Our target is membrane-associated guanylate kinase, WW and PDZ domain-containing protein 3-like, from Notothenioidei.

Here is the target sequence: MSRTLKKKKHWSGKVVECAVSWGNLGDFGTVVEVLGGAELGQFPYLGQMKLDVLVCHVGKLPYYGDVLLEVNGTPVSGLTNRDTLAVIRHFREPIRLKTVKPA

And here is the starting nanobody, numbered sequentially along its chain: QVQLVESGGGSVQAGGSLRLSCAASGNIDDVVIYGWFRQAPGKEREGVAALVVAEGSAYYADSVKGRFTVSLDNAKNTVYLQMNSLKPEDTALYYCAAVAYYDEDGDDDAGPDQYWGQGTQVTVSA

In silico complex, binder last:
Amino acid sequence: MSRTLKKKKHWSGKVVECAVSWGNLGDFGTVVEVLGGAELGQFPYLGQMKLDVLVCHVGKLPYYGDVLLEVNGTPVSGLTNRDTLAVIRHFREPIRLKTVKPA
Amino acid sequence: QVQLVESGGGSVQAGGSLRLSCAASGNIDDVVIYGWFRQAPGKEREGVAALVVAEGSAYYADSVKGRFTVSLDNAKNTVYLQMNSLKPEDTALYYCAAVAYYDEDGDDDAGPDQYWGQGTQVTVSA
Repeated sequence: MSRTLKKKKHWSGKVVECAVSWGNLGDFGTVVEVLGGAELGQFPYLGQMKLDVLVCHVGKLPYYGDVLLEVNGTPVSGLTNRDTLAVIRHFREPIRLKTVKPA
Repeated sequence: QVQLVESGGGSVQAGGSLRLSCAASGNIDDVVIYGWFRQAPGKEREGVAALVVAEGSAYYADSVKGRFTVSLDNAKNTVYLQMNSLKPEDTALYYCAAVAYYDEDGDDDAGPDQYWGQGTQVTVSA
């Protein structure tokens, strides 16, 4: 189901955190798209997610378009796409994702 | 649209300070993040600071932590980057950036709208 609700909220933009695992059967980037990156002049953000693979242990899974700020406390908001994925690969699941939640 | 206009760049000796300004205008009520990127000659663009508007929390690249501070003046819609203890390796073109989420019915696959200005040059001499 497409999400039509939206993105425009004056009190939106909260920083939220979740802890996720994906079974460590592949690269995180194959389970959760990481889009954007500093090489594009963009903050990294999350794309499509394989919801049948992801397990959220704490918090709620982020949505398509949520900007990724930290992975296990390591800032990624200024990194290239490649380097963002490299930071994620440094850690073992579950990993903590800190994101900006849109409306 | 969001328009971002940077100013405050210039030349300074190592150890000096500069404050960059970024005037934001247009449809800015939906901006959730303001930030700064920089690009030095021969290097990839990198983010140096990000400010989450709703919470006032800031995130910095390791190379600038403790030296740079990002802030927002809501009354003037102006983002600042205070740069202290400048080093020659901070020489770069600095870009203000913004992330916004606009209300677009039925579009679950749209990423955030991200904007950046033309940049302002910072040159730090030894």

Every structure and binding effect here is a computational call on a predicted interface, not a measurement.

Our first mutant pairs Gly35 to Arg with Asp109 to Leu. Gly35, in CDR1, grazes the target's Phe43, while Asp109, in CDR3, hydrogen-bonds to the target's Gln48 and, through its own backbone, to Tyr64. The predicted verdict is strongly destabilizing for binding. The complex cannot be modelled reliably, and we cannot separate the two mutations, so we keep the parent sequence, our best design so far.

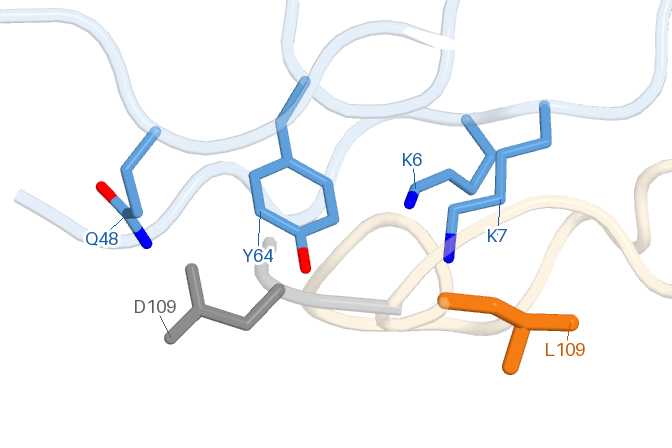
Asp109 to Leu is overlaid on the parent's pose, with the old side chain gray, the new one orange, and target residues including Gln48 and Tyr64 blue. In every panel, a dashed line is a polar contact in that particular model; the text follows the consensus of the predictions, so the two can differ.

Next comes Tyr102 to Trp, in CDR3, where the tyrosine only brushes the target's Lys7. Predicted binding deteriorates versus the parent sequence. Tryptophan merely skims the target's Lys6 and Lys8, and the neighboring Tyr101 loses its hydrogen bond to the backbone of target Val67. The larger ring may disturb the loop for little return.

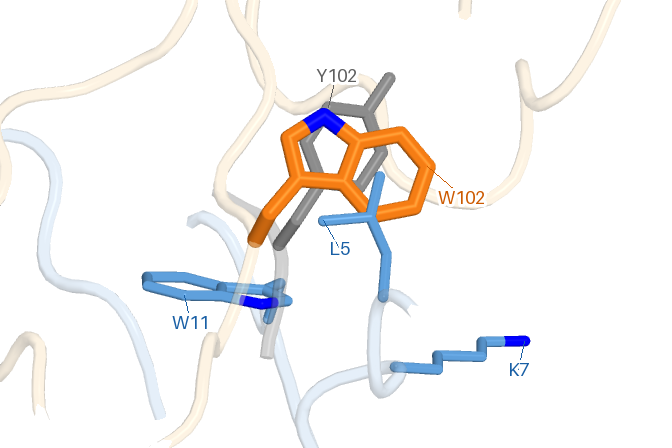
Tyr102 to Trp is shown with target Leu5, Lys7 and Trp11.

Now take Tyr101 to Phe. This CDR3 tyrosine lies against the target's Gly65 and hydrogen-bonds to the backbone there and at Val67. In the modelled complex, the mutant binds less favorably than the parent sequence. Phenylalanine rests on the target's Trp11 and Pro102 instead, which in this setting apparently cannot repay the loss of the hydroxyl's bonds.

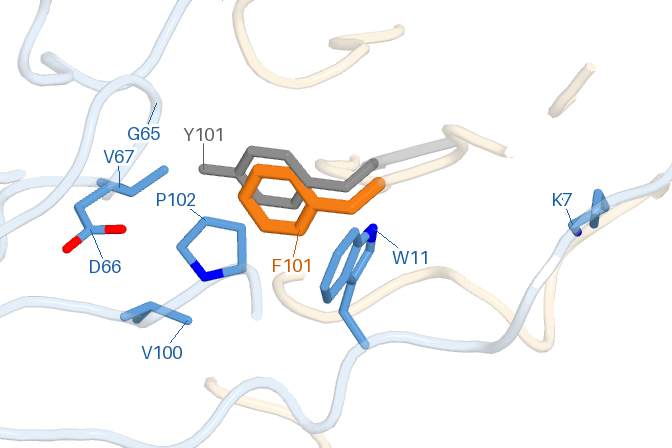
Tyr101 to Phe appears with target Trp11, Gly65, Val67 and Pro102.

We turn to Gly35 to Met, at the glycine beside the target's Phe43. The mutation is predicted to diminish affinity sharply, and no dependable binding arrangement emerges. Since this mutation stands alone, we can infer that position 35 has little room for a long side chain.

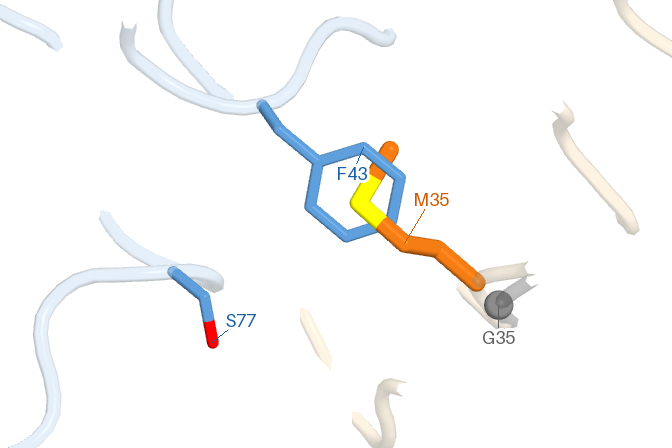
Gly35 to Met is overlaid on the parent's pose near target Phe43 and Ser77.

Consider Asp109 to Arg, which reverses the charge of the residue bonded to the target's Gln48 and Tyr64. With this mutation, the nanobody is expected to bind more strongly, and it becomes our parent sequence. Arginine itself only grazes Tyr64, so its own contacts don't explain the gain. The interface may have resettled: the binder's Asp30 now hydrogen-bonds to target His10, Val32 meets target Ser12, and Asp103 meets target Trp11.

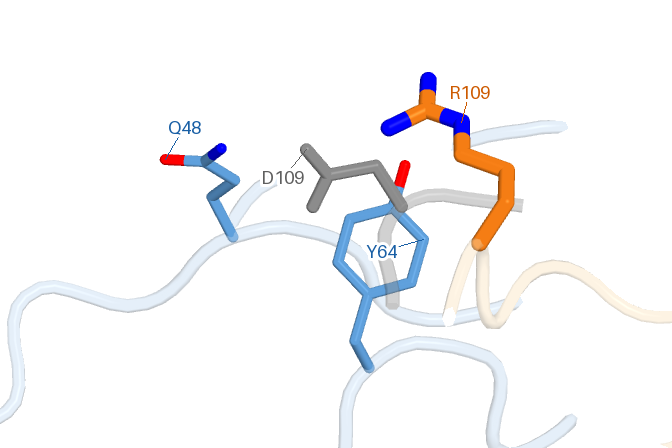
Asp109 to Arg is shown with target Gln48 and Tyr64.

On this background we try Tyr101 to Phe. The tyrosine now touches the target's Gly65 and Pro102 and hydrogen-bonds to the Gly65 backbone. The computed verdict is strongly destabilizing. Phenylalanine retains neither contact and leans on target Trp11, while the binder's Val32 and Asp103 lose their recent gains. The hydroxyl probably helps hold this version of the loop in place.

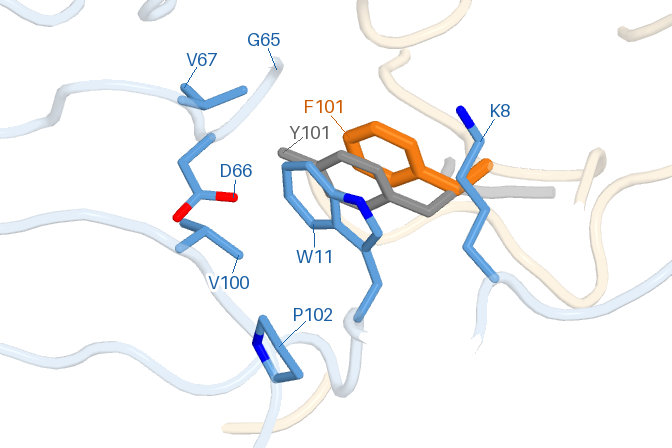
Tyr101 to Phe appears among target Trp11, Gly65, Val67 and Pro102.

Tyr101 to Gly removes that whole side chain, which reaches the target's Gly65 and Pro102. Predicted binding deteriorates greatly versus the parent sequence. Glycine makes only glancing contact with target Trp11, and the same Val32 and Asp103 contacts disappear. Losing both ring and hydroxyl likely leaves a gap and a floppier loop.

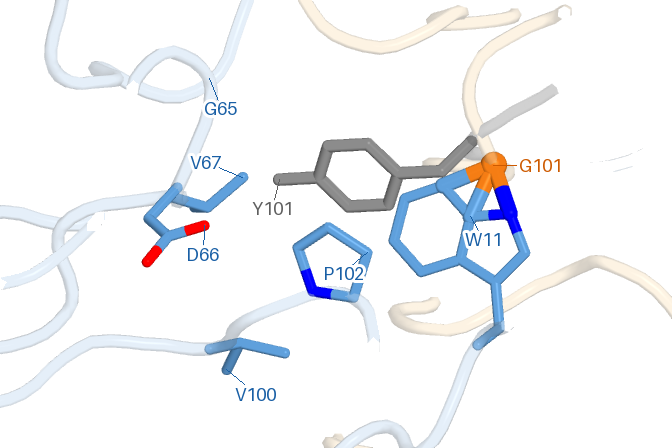
Tyr101 to Gly is shown with target Trp11, Gly65 and Pro102.

Over in CDR2 we have Glu55 to Asp. The glutamate rests against the target's Val15 and hydrogen-bonds to its backbone. In the model, this mutant binds less favorably than the parent sequence. Aspartate hardly reaches Val15, and the binder's Asp30 also loses its bond to target His10. The charge is unchanged, so the shorter reach is the likely problem.

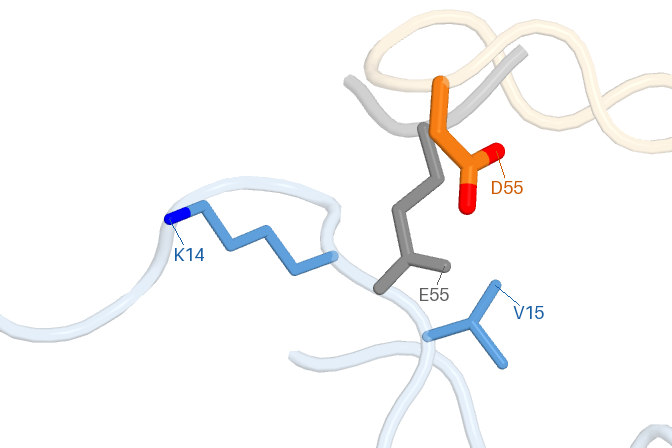
Glu55 to Asp appears beside target Lys14 and Val15.

The next mutant combines Tyr101 to Phe with Ala110 to Pro, both in CDR3. Tyr101 has its bond to the target's Gly65 backbone, and Ala110 lightly touches target Tyr64. The pair is predicted to enhance affinity, and we carry both forward in the parent sequence. Phe101 now nestles among the target's Trp11, Val67, Val100, Lys101 and Pro102, and Pro110 joins it against Trp11 and Pro102. Phenylalanine alone fared badly on the same parent, so proline makes the difference here, perhaps by stiffening the loop in a shape that buries the ring.

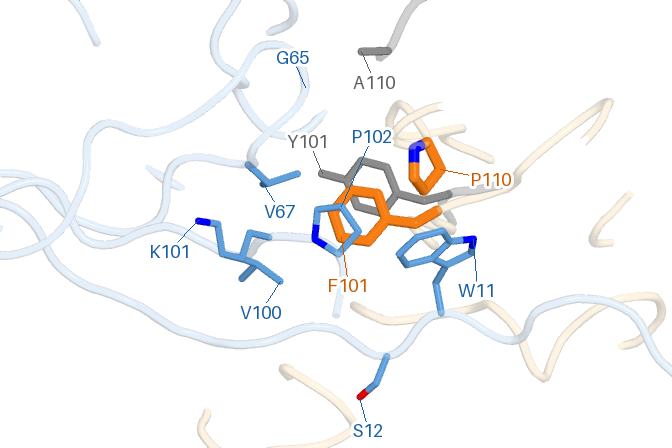
Tyr101 to Phe and Ala110 to Pro are shown with target Trp11, Val67, Val100, Lys101 and Pro102.

Staying in CDR3, we pair Asp103 to Tyr with Gln114 to Asn. Asp103 grazes the target's Trp11, while Gln114 lies against target Gln42 and hydrogen-bonds to the Phe43 backbone. So mutated, the nanobody is expected to bind far less strongly. The model finds no trustworthy placement, leaving us no contacts to explain the result.

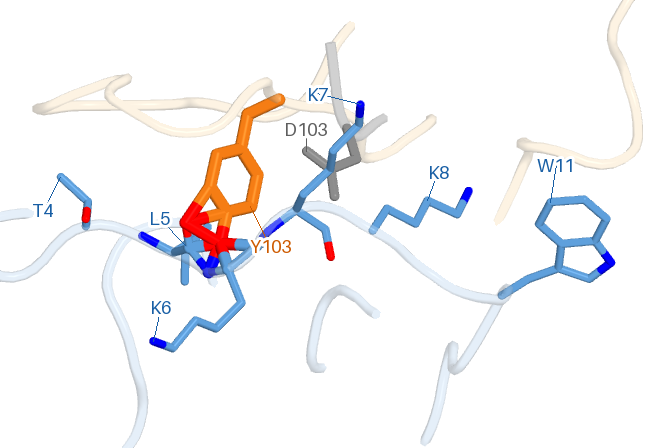
Asp103 to Tyr appears with target residues Thr4 through Lys8 and Trp11.

Now we combine Asp30 to Ser, in CDR1, with Val99 to Thr, in CDR3. Asp30 makes a salt bridge with the target's Lys8 and a hydrogen bond to His10, and Val99 sits against target Phe43. The predicted verdict is destabilizing. Serine touches His10 but makes neither bond, and threonine only skims the target's Phe43 and Val67. Either the lost charge pair or the added polarity at a hydrophobic contact could be responsible.

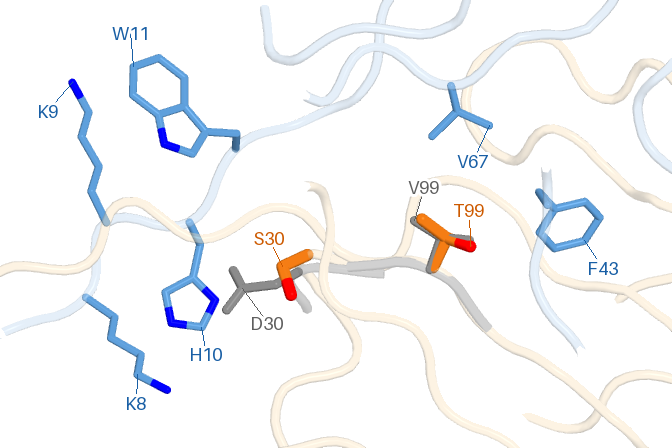
Asp30 to Ser and Val99 to Thr are shown with target Lys8, His10, Phe43 and Val67.

Here is Asp103 to Tyr by itself, replacing that light contact with the target's Trp11. Computed binding deteriorates greatly versus the parent sequence. Tyrosine does settle against Trp11, but the binder loses Asp30's bond to target His10, Phe101's contact with target Lys101, and a salt bridge Arg109 now makes with target Asp66. The bulky ring seems to win a local contact by displacing more useful ones.

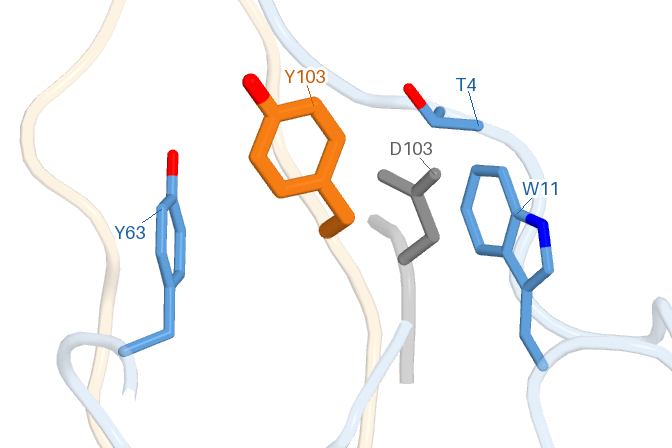
Asp103 to Tyr appears with target Thr4, Trp11 and Tyr63.

Next we restore two starting residues, Phe101 to Tyr and Arg109 to Asp. Phe101 fills the patch around the target's Trp11 and Val100. Arg109 lies against target Tyr63 and Pro102 and pairs with Asp66, though target Lys101 is also close. In the modelled complex, this mutant binds far less favorably than the parent sequence. Tyrosine regains its bond to the target's Gly65 backbone, but aspartate finds no lasting partner. Trading a salt bridge for a like charge near Asp66 is a plausible cause.

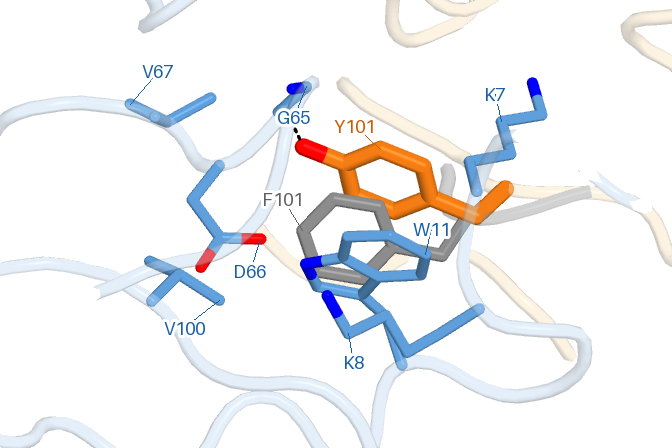
Phe101 to Tyr is shown with target Trp11, Gly65, Asp66 and Val100.

In CDR1 we try Asp30 to Glu with Gly35 to Leu. Asp30 holds the target's Lys8 and His10, and Gly35 just meets target Phe43. The combination is predicted to diminish affinity sharply, and the complex cannot be placed with confidence. Crowding at position 35 would fit what we saw with arginine and methionine, but glutamate's part remains unknown.

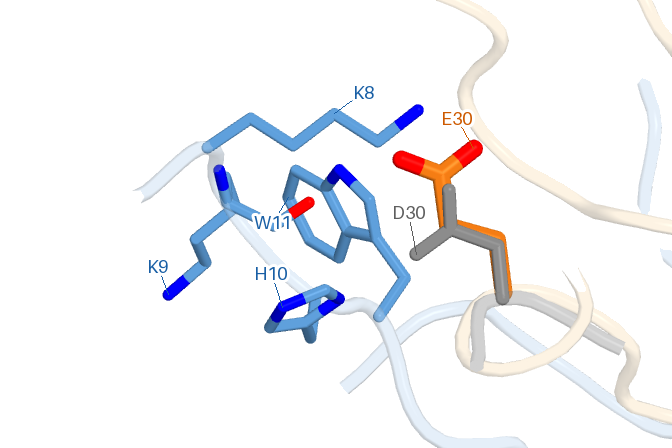
Asp30 to Glu is overlaid on the parent's pose near target Lys8, Lys9, His10 and Trp11.

Take Ala54 to Gly together with Phe101 to Tyr. Ala54, in CDR2, brushes the target's Gly13, and Phe101 occupies its patch beside target Trp11. This nanobody is expected to bind about as strongly, so the parent sequence stays. Glycine makes no persistent contact, while tyrosine keeps the target's Trp11 and Pro102 and bonds to the Gly65 backbone. Either ring appears workable alongside Arg109 and Pro110, which points to Arg109 to Asp as the main cost in the double reversion.

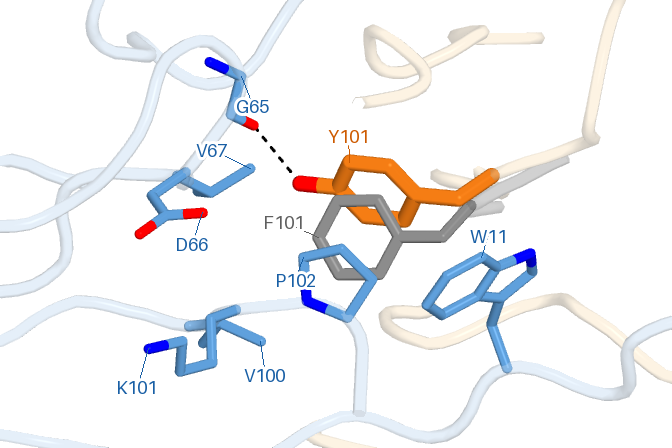
Phe101 to Tyr appears with target Trp11, Gly65, Val100 and Pro102.

We also pair Pro110 to Arg with Gln114 to Asn. Pro110 rests on the target's Trp11 and Pro102, and Gln114 touches target Gln42 and bonds to the Phe43 backbone. The computed verdict is destabilizing. Arginine only grazes the target's Tyr64 and Gly65, and the shorter asparagine keeps Gln42 but loses the hydrogen bond. Both losses may contribute.

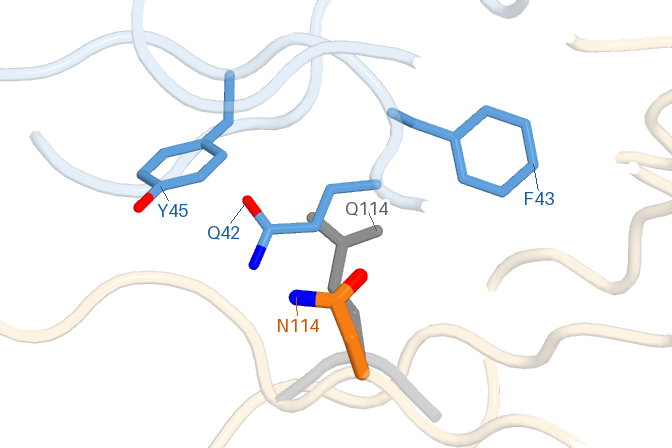
Gln114 to Asn is shown with target Gln42, Phe43 and Tyr45.

Our best design therefore carries Tyr101 to Phe, Asp109 to Arg and Ala110 to Pro. It is predicted to bind far better than the starting nanobody, with a confidently modelled interface.

Here is its sequence: QVQLVESGGGSVQAGGSLRLSCAASGNIDDVVIYGWFRQAPGKEREGVAALVVAEGSAYYADSVKGRFTVSLDNAKNTVYLQMNSLKPEDTALYYCAAVAFYDEDGDDRPGPDQYWGQGTQVTVSA

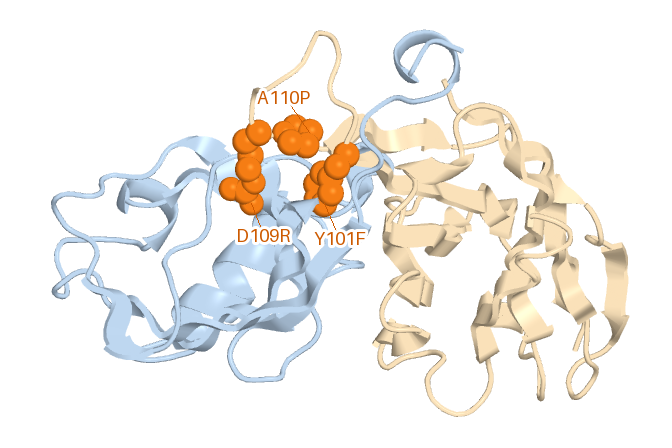
The final complex shows the target in pale blue, the binder in pale orange, and side chains that differ from the start as orange spheres.

So what does this target want? The predictions favor an aromatic ring at binder position 101, against the target's Trp11 and Pro102, with proline at 110 and arginine at 109, within reach of target Asp66. Phenylalanine is favored only with that proline; without it, tyrosine does better.

They also favor keeping Glu55 long enough to reach target Val15. Less certainly, since these changed only in pairs, they favor Asp30 facing target Lys8 and His10, and Val99 and Gln114 at target Phe43. The binder's Ile33, Phe37 and Ala50 also surround Phe43, and its Tyr59 meets target Leu69, Glu70 and Lys98, but none of these four is tested here.

Finally, the predictions argue against bulky replacements for the binder's Gly35, tryptophan at 102, tyrosine at 103, glycine at 101 and a return to aspartate at 109.